# Side-chain swaps in a nanobody against a plasmid stabilization system protein

The target was a plasmid stabilization system protein from Planctomycetota.

Target sequence: MNYQVRVLAKARRDLESILRYIALKSPAGAARLLGRFQAEMKRLEREPYASAVAPEADEVGEEVRHALFRTRAGRTYRAIFVIVGEEVRILRVRGSGQPPVRDWELKE

Starting nanobody, numbered sequentially along the chain: QVQLQESGGGLVQPGGSLRLSCAASGDIDSIMLLGWYRQSPGKQRELVATITSSGHTYHVYSVKGRFTISRENAKNAWYLQMNSLKPEDTGVYYCHAASLLDPNSWGQGTQVTVSS

Computed backbone of the complex, before any changes:
Amino acid sequence: MNYQVRVLAKARRDLESILRYIALKSPAGAARLLGRFQAEMKRLEREPYASAVAPEADEVGEEVRHALFRTRAGRTYRAIFVIVGEEVRILRVRGSGQPPVRDWELKE
Amino acid sequence: QVQLQESGGGLVQPGGSLRLSCAASGDIDSIMLLGWYRQSPGKQRELVATITSSGHTYHVYSVKGRFTISRENAKNAWYLQMNSLKPEDTGVYYCHAASLLDPNSWGQGTQVTVSS
């Protein structure tokens, strides 16, 4: 079964901010991170349930999951998503050291 | 799903200037990072400059102060202004776009030749 991955507006802005920060010192690193994100979105088209339930699920009372992707330097990022029917909706993107996303930050 | 077309290359004497253009079509709103690369004879393709979708720019040390990447507001076009050109700037210049969900997109390239 194939899912349709949709990257929602807040997630796009999160990723843009991360890429802007990385590109200040490593444009090649920014391009590499985006490629890792793209590869992970491809995996979610096929196996979104293989991703673990995210810590945010406790507060929101919903099955929020996260897909991990990382740069060569070992920094890990989390694409926070939900599955709705045949859609995988990417709600937010965070660095692994940031606090859990609050319930109101997951709304469009 | 982004198509790129470069233009503006040519033959120029040392110290001269050229302005390269990159016209984009397709899913342009998905572009997160756009770059100019060049391939000199006998060498691998190398980064020259990048610009993010938010407008933040970066230039490699060898061109900093001489080249400027920019984009035109309300147009689907990006530019590389190249001043104080040197023979070592000779090569094929490529526009590159990295999009949100799509693989990397490349233009066909435009030749820049700096020769006395």

All structures and binding outcomes here were computed, not measured.

## Round 1

The binder received leucine in place of His56 (CDR2), which lay against the target's Arg20, and valine in place of Ala98 (CDR3), which grazed target Leu34. Against the starting design, the pair lowered predicted affinity. No reliable pose emerged to explain why, and the starting sequence remained the working design.

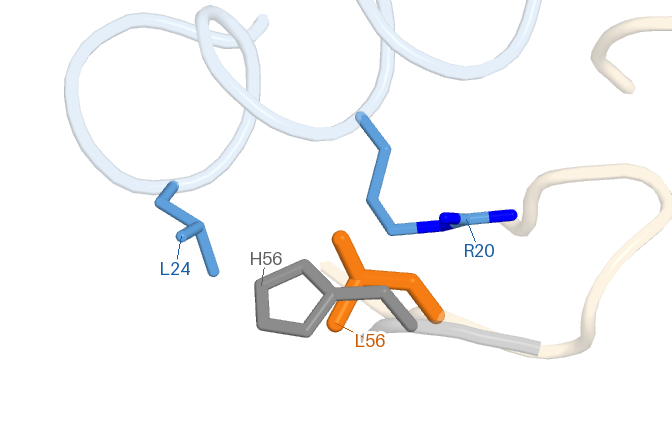
Leucine in place of His56 near Arg20 and Leu24, with the old side chain gray, the new one orange and target residues blue. Each close-up shows one of several predicted models, with close polar atoms joined by dashes; the text follows the consensus of the predictions, so the two can differ.

## Round 2

Proline went in place of Ala98, beside target Leu34, and phenylalanine in place of CDR3's Leu101, which contacted target Val7 and Met41. These swaps left a much weaker predicted binder and were dropped. The pose was uncertain, though proline may have constrained the loop unfavorably.

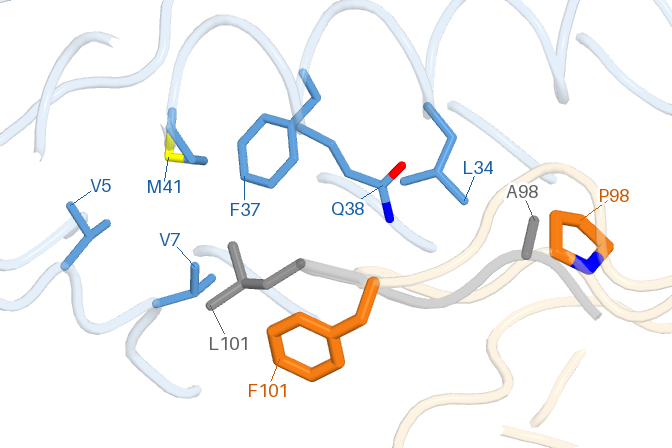
Phenylalanine in place of Leu101 and proline in place of Ala98, with target Val7, Leu34 and Met41.

## Round 3

CDR3 took valine in place of Ser99, whose backbone hydrogen-bonded to target Gln38, and glutamate in place of Leu100, which rested on target Val7 and Phe37. The computed call was worse, and neither was kept. No dependable pose resulted, but a carboxylate would plausibly suit those nonpolar neighbors poorly.

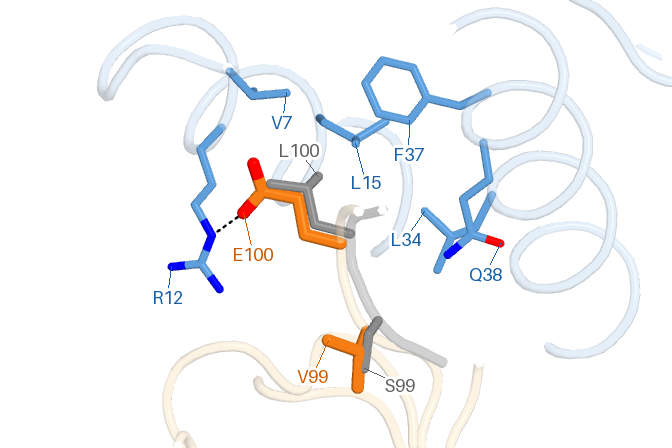
Glutamate in place of Leu100 and valine in place of Ser99, with target Val7, Phe37 and Gln38.

## Round 4

Tyrosine went in place of Met32 (CDR1), which nestled among the target's helical Leu15, Glu16, Leu19 and Leu34, and threonine in place of Pro103 (CDR3), which brushed target Gln38. The predicted interaction suffered greatly, and both were discarded. The variant could not be placed reliably; a rigid ring may have been too bulky for methionine's niche.

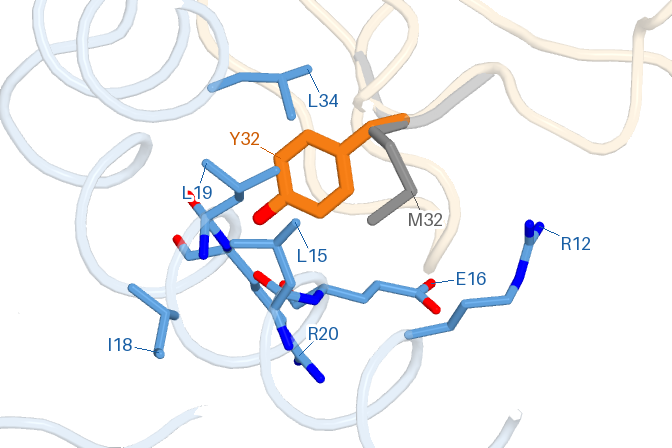
Tyrosine in place of Met32, laid onto the earlier design's pose, with target Leu15, Glu16, Leu19 and Leu34.

## Round 5

Isoleucine went in place of Ala98, near target Leu34, and tyrosine in place of Leu100, the partner of target Val7 and Phe37. Relative to the working design, they reduced predicted affinity and were dropped. With the pose unresolved, the cause stayed unclear.

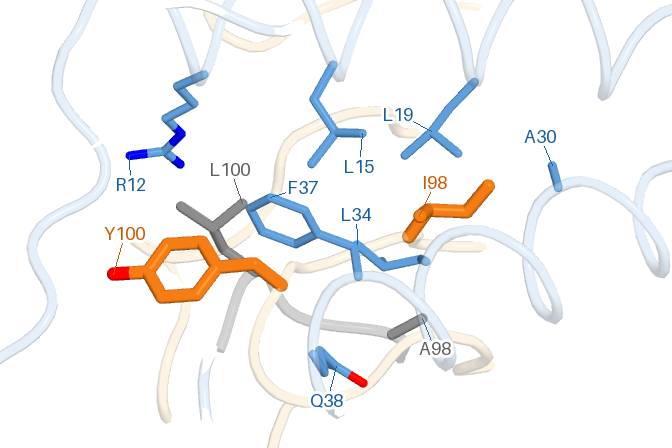
Tyrosine in place of Leu100 and isoleucine in place of Ala98, with target Leu19, Leu34 and Phe37.

## Round 6

Arginine went in place of His56, next to target Arg20, and threonine in place of Leu100, against target Val7 and Phe37. The swaps made a far weaker predicted binder and were rejected. No trustworthy pose emerged, though repulsion between arginines and lost nonpolar surface were both possible causes.

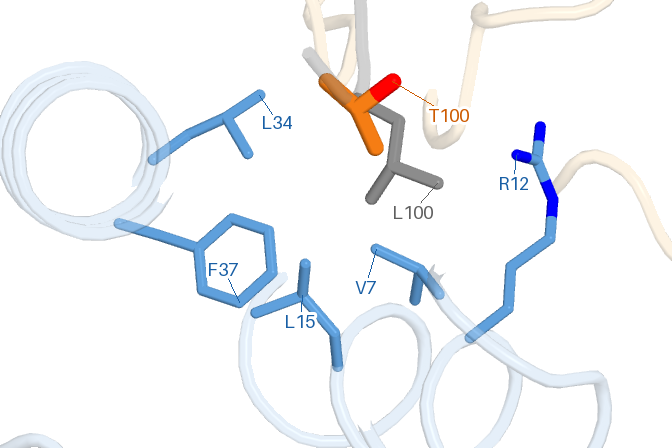
Threonine in place of Leu100, with target Val7 and Phe37.

## Round 7

CDR3 took arginine in place of Leu101, which touched target Val7 and Met41, and serine in place of Asp102, whose backbone hydrogen-bonded to target Gln38. The computed call was no real difference, so the working design stood. Arg101 approached the like-charged target Arg12, and Ser102 only skimmed Gln38, suggesting that the old contacts were dispensable.

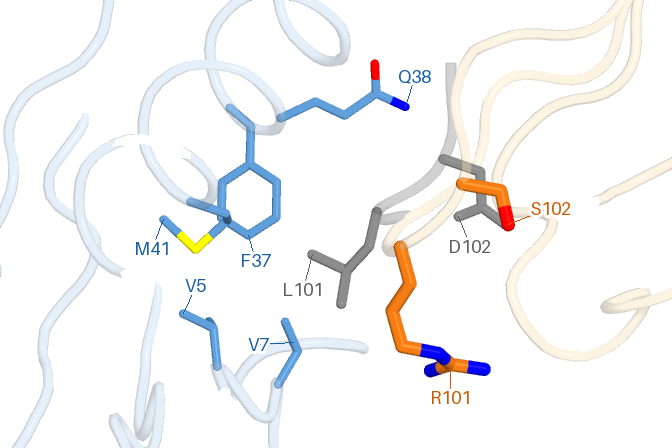
Arginine in place of Leu101 and serine in place of Asp102, with target Val7, Gln38 and Met41.

## Round 8

Leucine went in place of Met32, among target Leu15, Glu16, Leu19 and Leu34, and glycine in place of Ser53 (CDR2), which hydrogen-bonded to Glu16. The predicted interaction benefited, and this became the working design.

Leu32 kept methionine's partners and added target Arg12, while Gly53 gave up the hydrogen bond. Binder Leu33 gained target Leu19 and Arg20, framework Leu47 moved from target Pro27 to Leu24, and Ser99 lost its bond to Gln38. Leucine may have fitted the helices more snugly, but neither swap was tested alone.

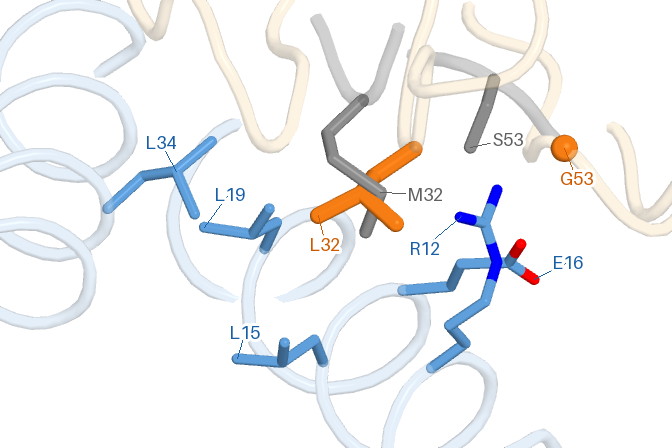
Leucine in place of Met32 and glycine in place of Ser53, with target Arg12, Leu15, Glu16, Leu19 and Leu34.

## Round 9

Phenylalanine went in place of Leu100, now against target Phe37 with a backbone hydrogen bond to Gln38, and glutamate in place of Asp102, now only grazing Gln38. Compared with the working design, they sharply lowered predicted affinity and were dropped. Phe100 kept the bond but traded Phe37 for target Val7 and Arg12; Glu102 remained marginal. Binder Leu47 and Asn104 lost target Leu24 and Ala31, respectively, so the ring may have disturbed the wider fit.

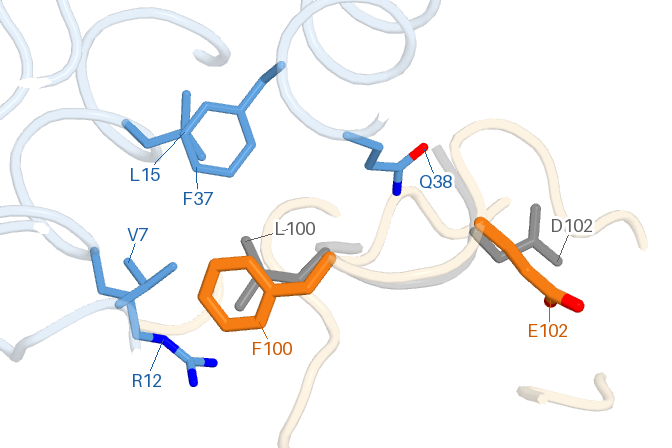
Phenylalanine in place of Leu100 and glutamate in place of Asp102, with target Val7, Arg12, Phe37 and Gln38.

## Round 10

CDR1 took leucine in place of Ile31, which brushed target Arg12, and asparagine in place of Leu32, seated among target Leu15, Leu19 and Leu34. The swaps left a weaker predicted binder and were discarded. The pose shifted: Leu31 took over those leucines, Asn32 made no lasting contact, and binder Asp29 gained a salt bridge to Arg12. The nonpolar patch apparently had little use for an amide.

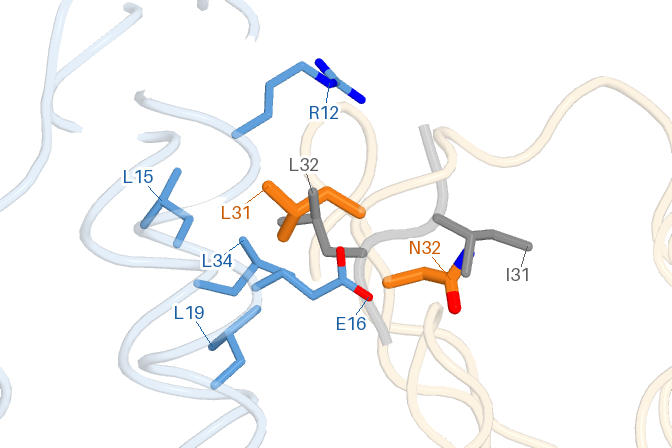
Leucine in place of Ile31 and asparagine in place of Leu32, with target Arg12, Leu15, Leu19 and Leu34.

## Round 11

Histidine went in place of Tyr58 (CDR2), which leaned on target Leu24. The computed call was about the same, and tyrosine stayed. His58 also met Leu24, suggesting that this contact did not require tyrosine.

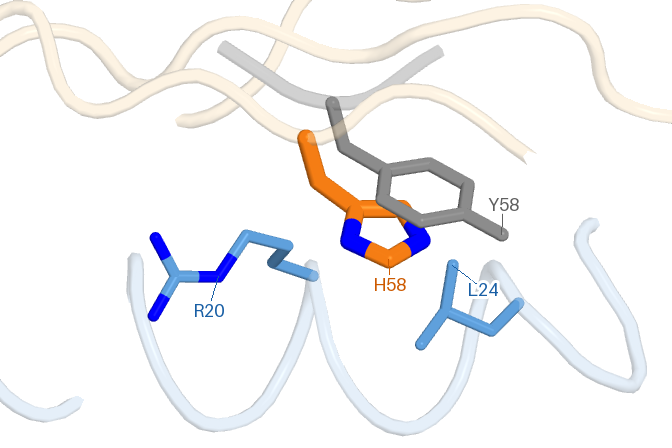
Histidine in place of Tyr58, with target Arg20 and Leu24.

## Round 12

Tyrosine went in place of Ile31, at the edge of target Arg12, and proline in place of Leu100, which met target Phe37 and bonded to Gln38. The predicted interaction suffered, and neither was retained. Tyr31 stayed peripheral, while Pro100 touched only target Val7 and lost the backbone bond, which proline cannot donate. Binder Leu33 also left target Leu19 and Arg20, perhaps adding to the cost.

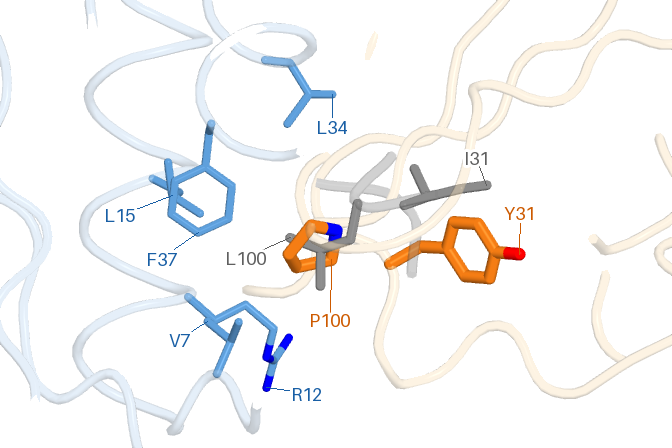
Proline in place of Leu100 and tyrosine in place of Ile31, with target Val7, Arg12 and Phe37.

## Round 13

Leucine went in place of Ala98, which scarcely reached target Leu34. Against the working design, it greatly raised predicted affinity and was carried forward.

Leu98 contacted the target's helical Leu19, Ala30, Ala31 and Leu34. The backbones of binder Ser99 and Asp102 regained bonds to target Gln38, although Pro103 lost its contacts. Leucine probably filled a nonpolar hollow that alanine left open. Valine and isoleucine, which branch nearer the backbone, might fit it less well, but both had been paired with other swaps in an earlier design.

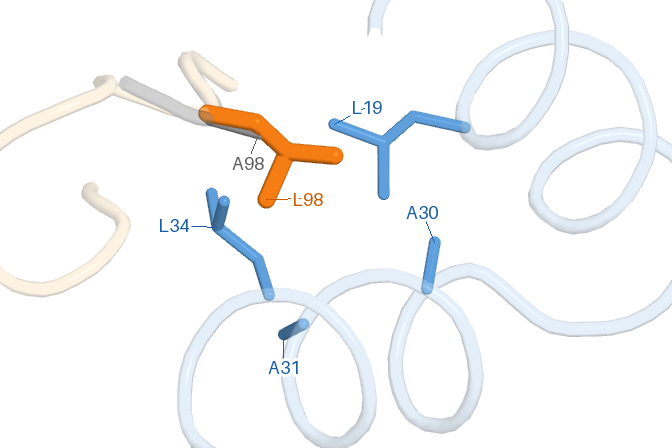
Leucine in place of Ala98, with target Leu19, Ala30, Ala31 and Leu34.

## Round 14

Glutamine went in place of Leu32, which spanned target Arg12, Leu15, Glu16, Leu19 and Leu34, and valine in place of Leu101, now only brushing target Gln38. The swaps produced a much weaker predicted binder and were rejected. Gln32 retained just Glu16 and Leu19, binder Leu98 lost Leu34, and Val101 stayed marginal. A polar group at 32 probably loosened the nonpolar cluster.

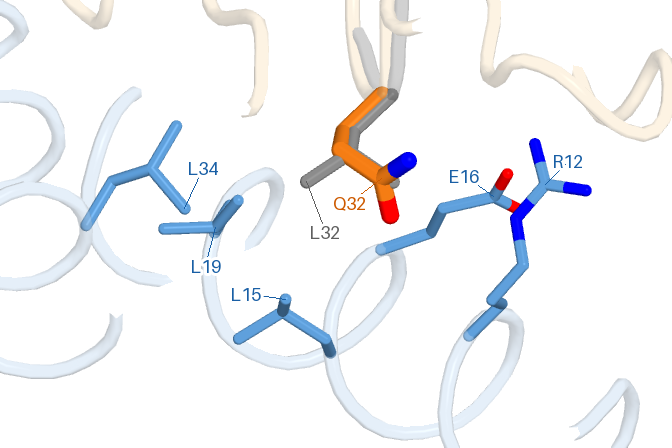
Glutamine in place of Leu32, with target Arg12, Leu15, Glu16, Leu19 and Leu34.

## Round 15

Glutamate went in place of Gly53, close to target Glu16, and phenylalanine in place of Leu98, against target Leu19, Ala30, Ala31 and Leu34. The computed call was worse, so both were dropped. Glu53 formed salt bridges with target Arg12 and Arg13 but sat near the like-charged Glu16. Phe98 exchanged Leu19 for target Ala23 and Pro27, and binder Leu32 lost Glu16 and Leu34. Repulsion or crowding may have outweighed the new contacts.

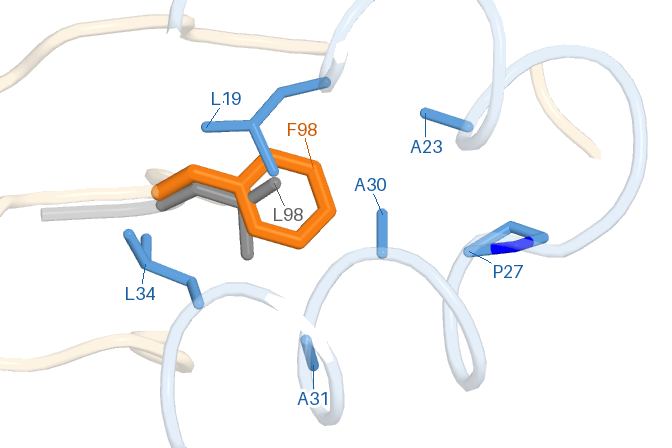
Phenylalanine in place of Leu98, with target Leu19, Ala23, Pro27 and Leu34.

## Round 16

Glycine went in place of both Tyr58, which rested on target Leu24, and Asp102, whose backbone bonded to target Gln38. The predicted interaction benefited, giving a new working design. Both glycines made only fleeting contact, but framework Leu47 gained target Ala23 and Pro27, and binder Thr50 reached Leu24. Removing the ring, which histidine had not done, may have let these neighbors approach, though Gly102 could also have contributed.

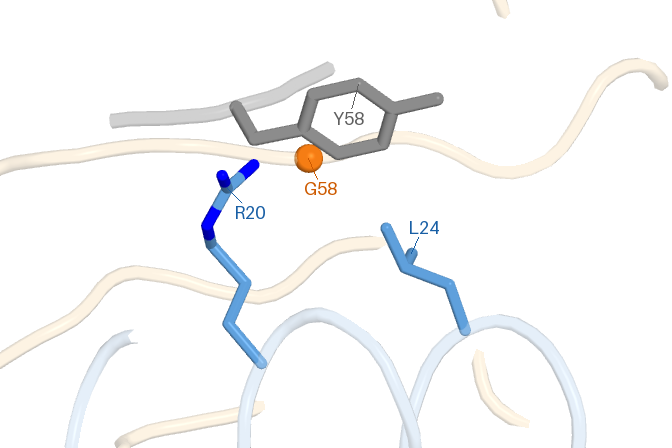
Glycine in place of Tyr58, with target Arg20 and Leu24.

## Round 17

Leucine went in place of His59 (CDR2), which grazed target Leu24, and tyrosine in place of Ser99, backbone-bonded to target Gln38. Relative to the working design, they steeply lowered predicted affinity and were discarded. Tyr99 kept the bond and Leu59 skimmed target Pro27, which explained little. The cost may have come from binder Leu47, Thr50 and Thr52 losing target Ala23, Leu24 and Arg20, respectively.

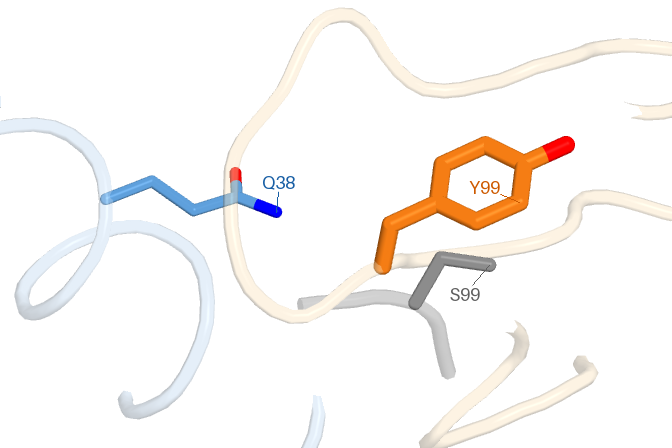
Tyrosine in place of Ser99, with target Gln38.

## Round 18

Valine went in place of Ile28 (CDR1), which had no stable target contact, and arginine in place of Leu101, on the fringe of target Gln38. The swaps left an about equally good predicted binder and were not adopted. Val28 stayed uninvolved, while Arg101 hydrogen-bonded to the backbone of target Val5, probably too exposed a contact to add much.

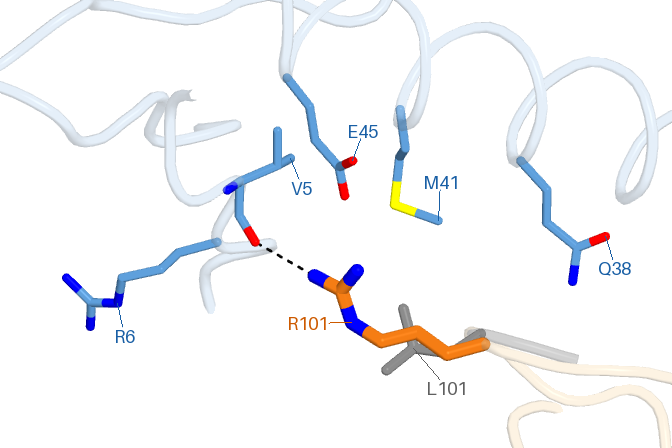
Arginine in place of Leu101, with target Val5, Gln38 and Met41.

## The final design

The best design came from round 16 and carried Leu32, Gly53, Gly58, Leu98 and Gly102. It was predicted to bind far better than the start, with a confidently modelled interface.

Final sequence: QVQLQESGGGLVQPGGSLRLSCAASGDIDSILLLGWYRQSPGKQRELVATITGSGHTGHVYSVKGRFTISRENAKNAWYLQMNSLKPEDTGVYYCHALSLLGPNSWGQGTQVTVSS

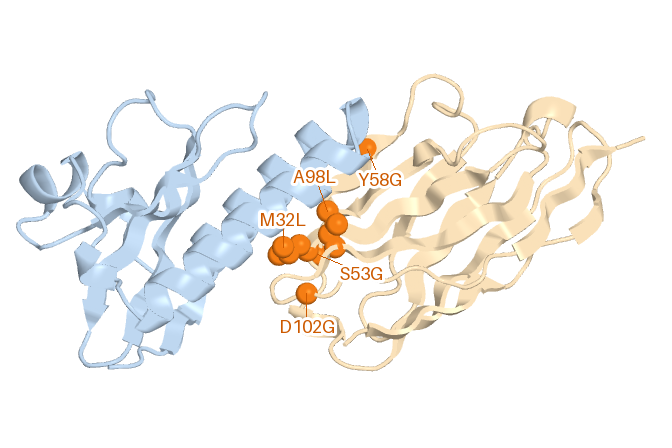
The final complex, with the target pale blue, the binder pale orange and side chains that differ from the start as orange spheres.

## What the target wants from a binder

The predictions favored leucines at binder positions 32 and 98, covering the target's helical patch of Leu15, Leu19, Ala30, Ala31 and Leu34. Leu98 had the clearest support, since it was introduced alone. Leu100, by target Val7, also appeared worth keeping: every variant replacing it fared worse, though each carried a second swap.

Around this core, the binder's backbone hydrogen-bonded to target Arg12 from positions 29 and 31, and to Gln38 from 99 and 100. Binder Ser54 bonded to target Glu16, while Leu33, Thr52 and His56 met Arg20. Binder Tyr37, Leu47 and Thr50 covered the stretch from target Ala23 to Pro27. Glycines at 53, 58 and 102 accompanied gains, and position 101 tolerated arginine.

The paired swaps argued, less directly, for avoiding polar side chains at 32 and 100 and aromatic rings at 32, 98, 99 and 100. Added salt bridges brought no predicted gain where the central leucine contacts were disturbed.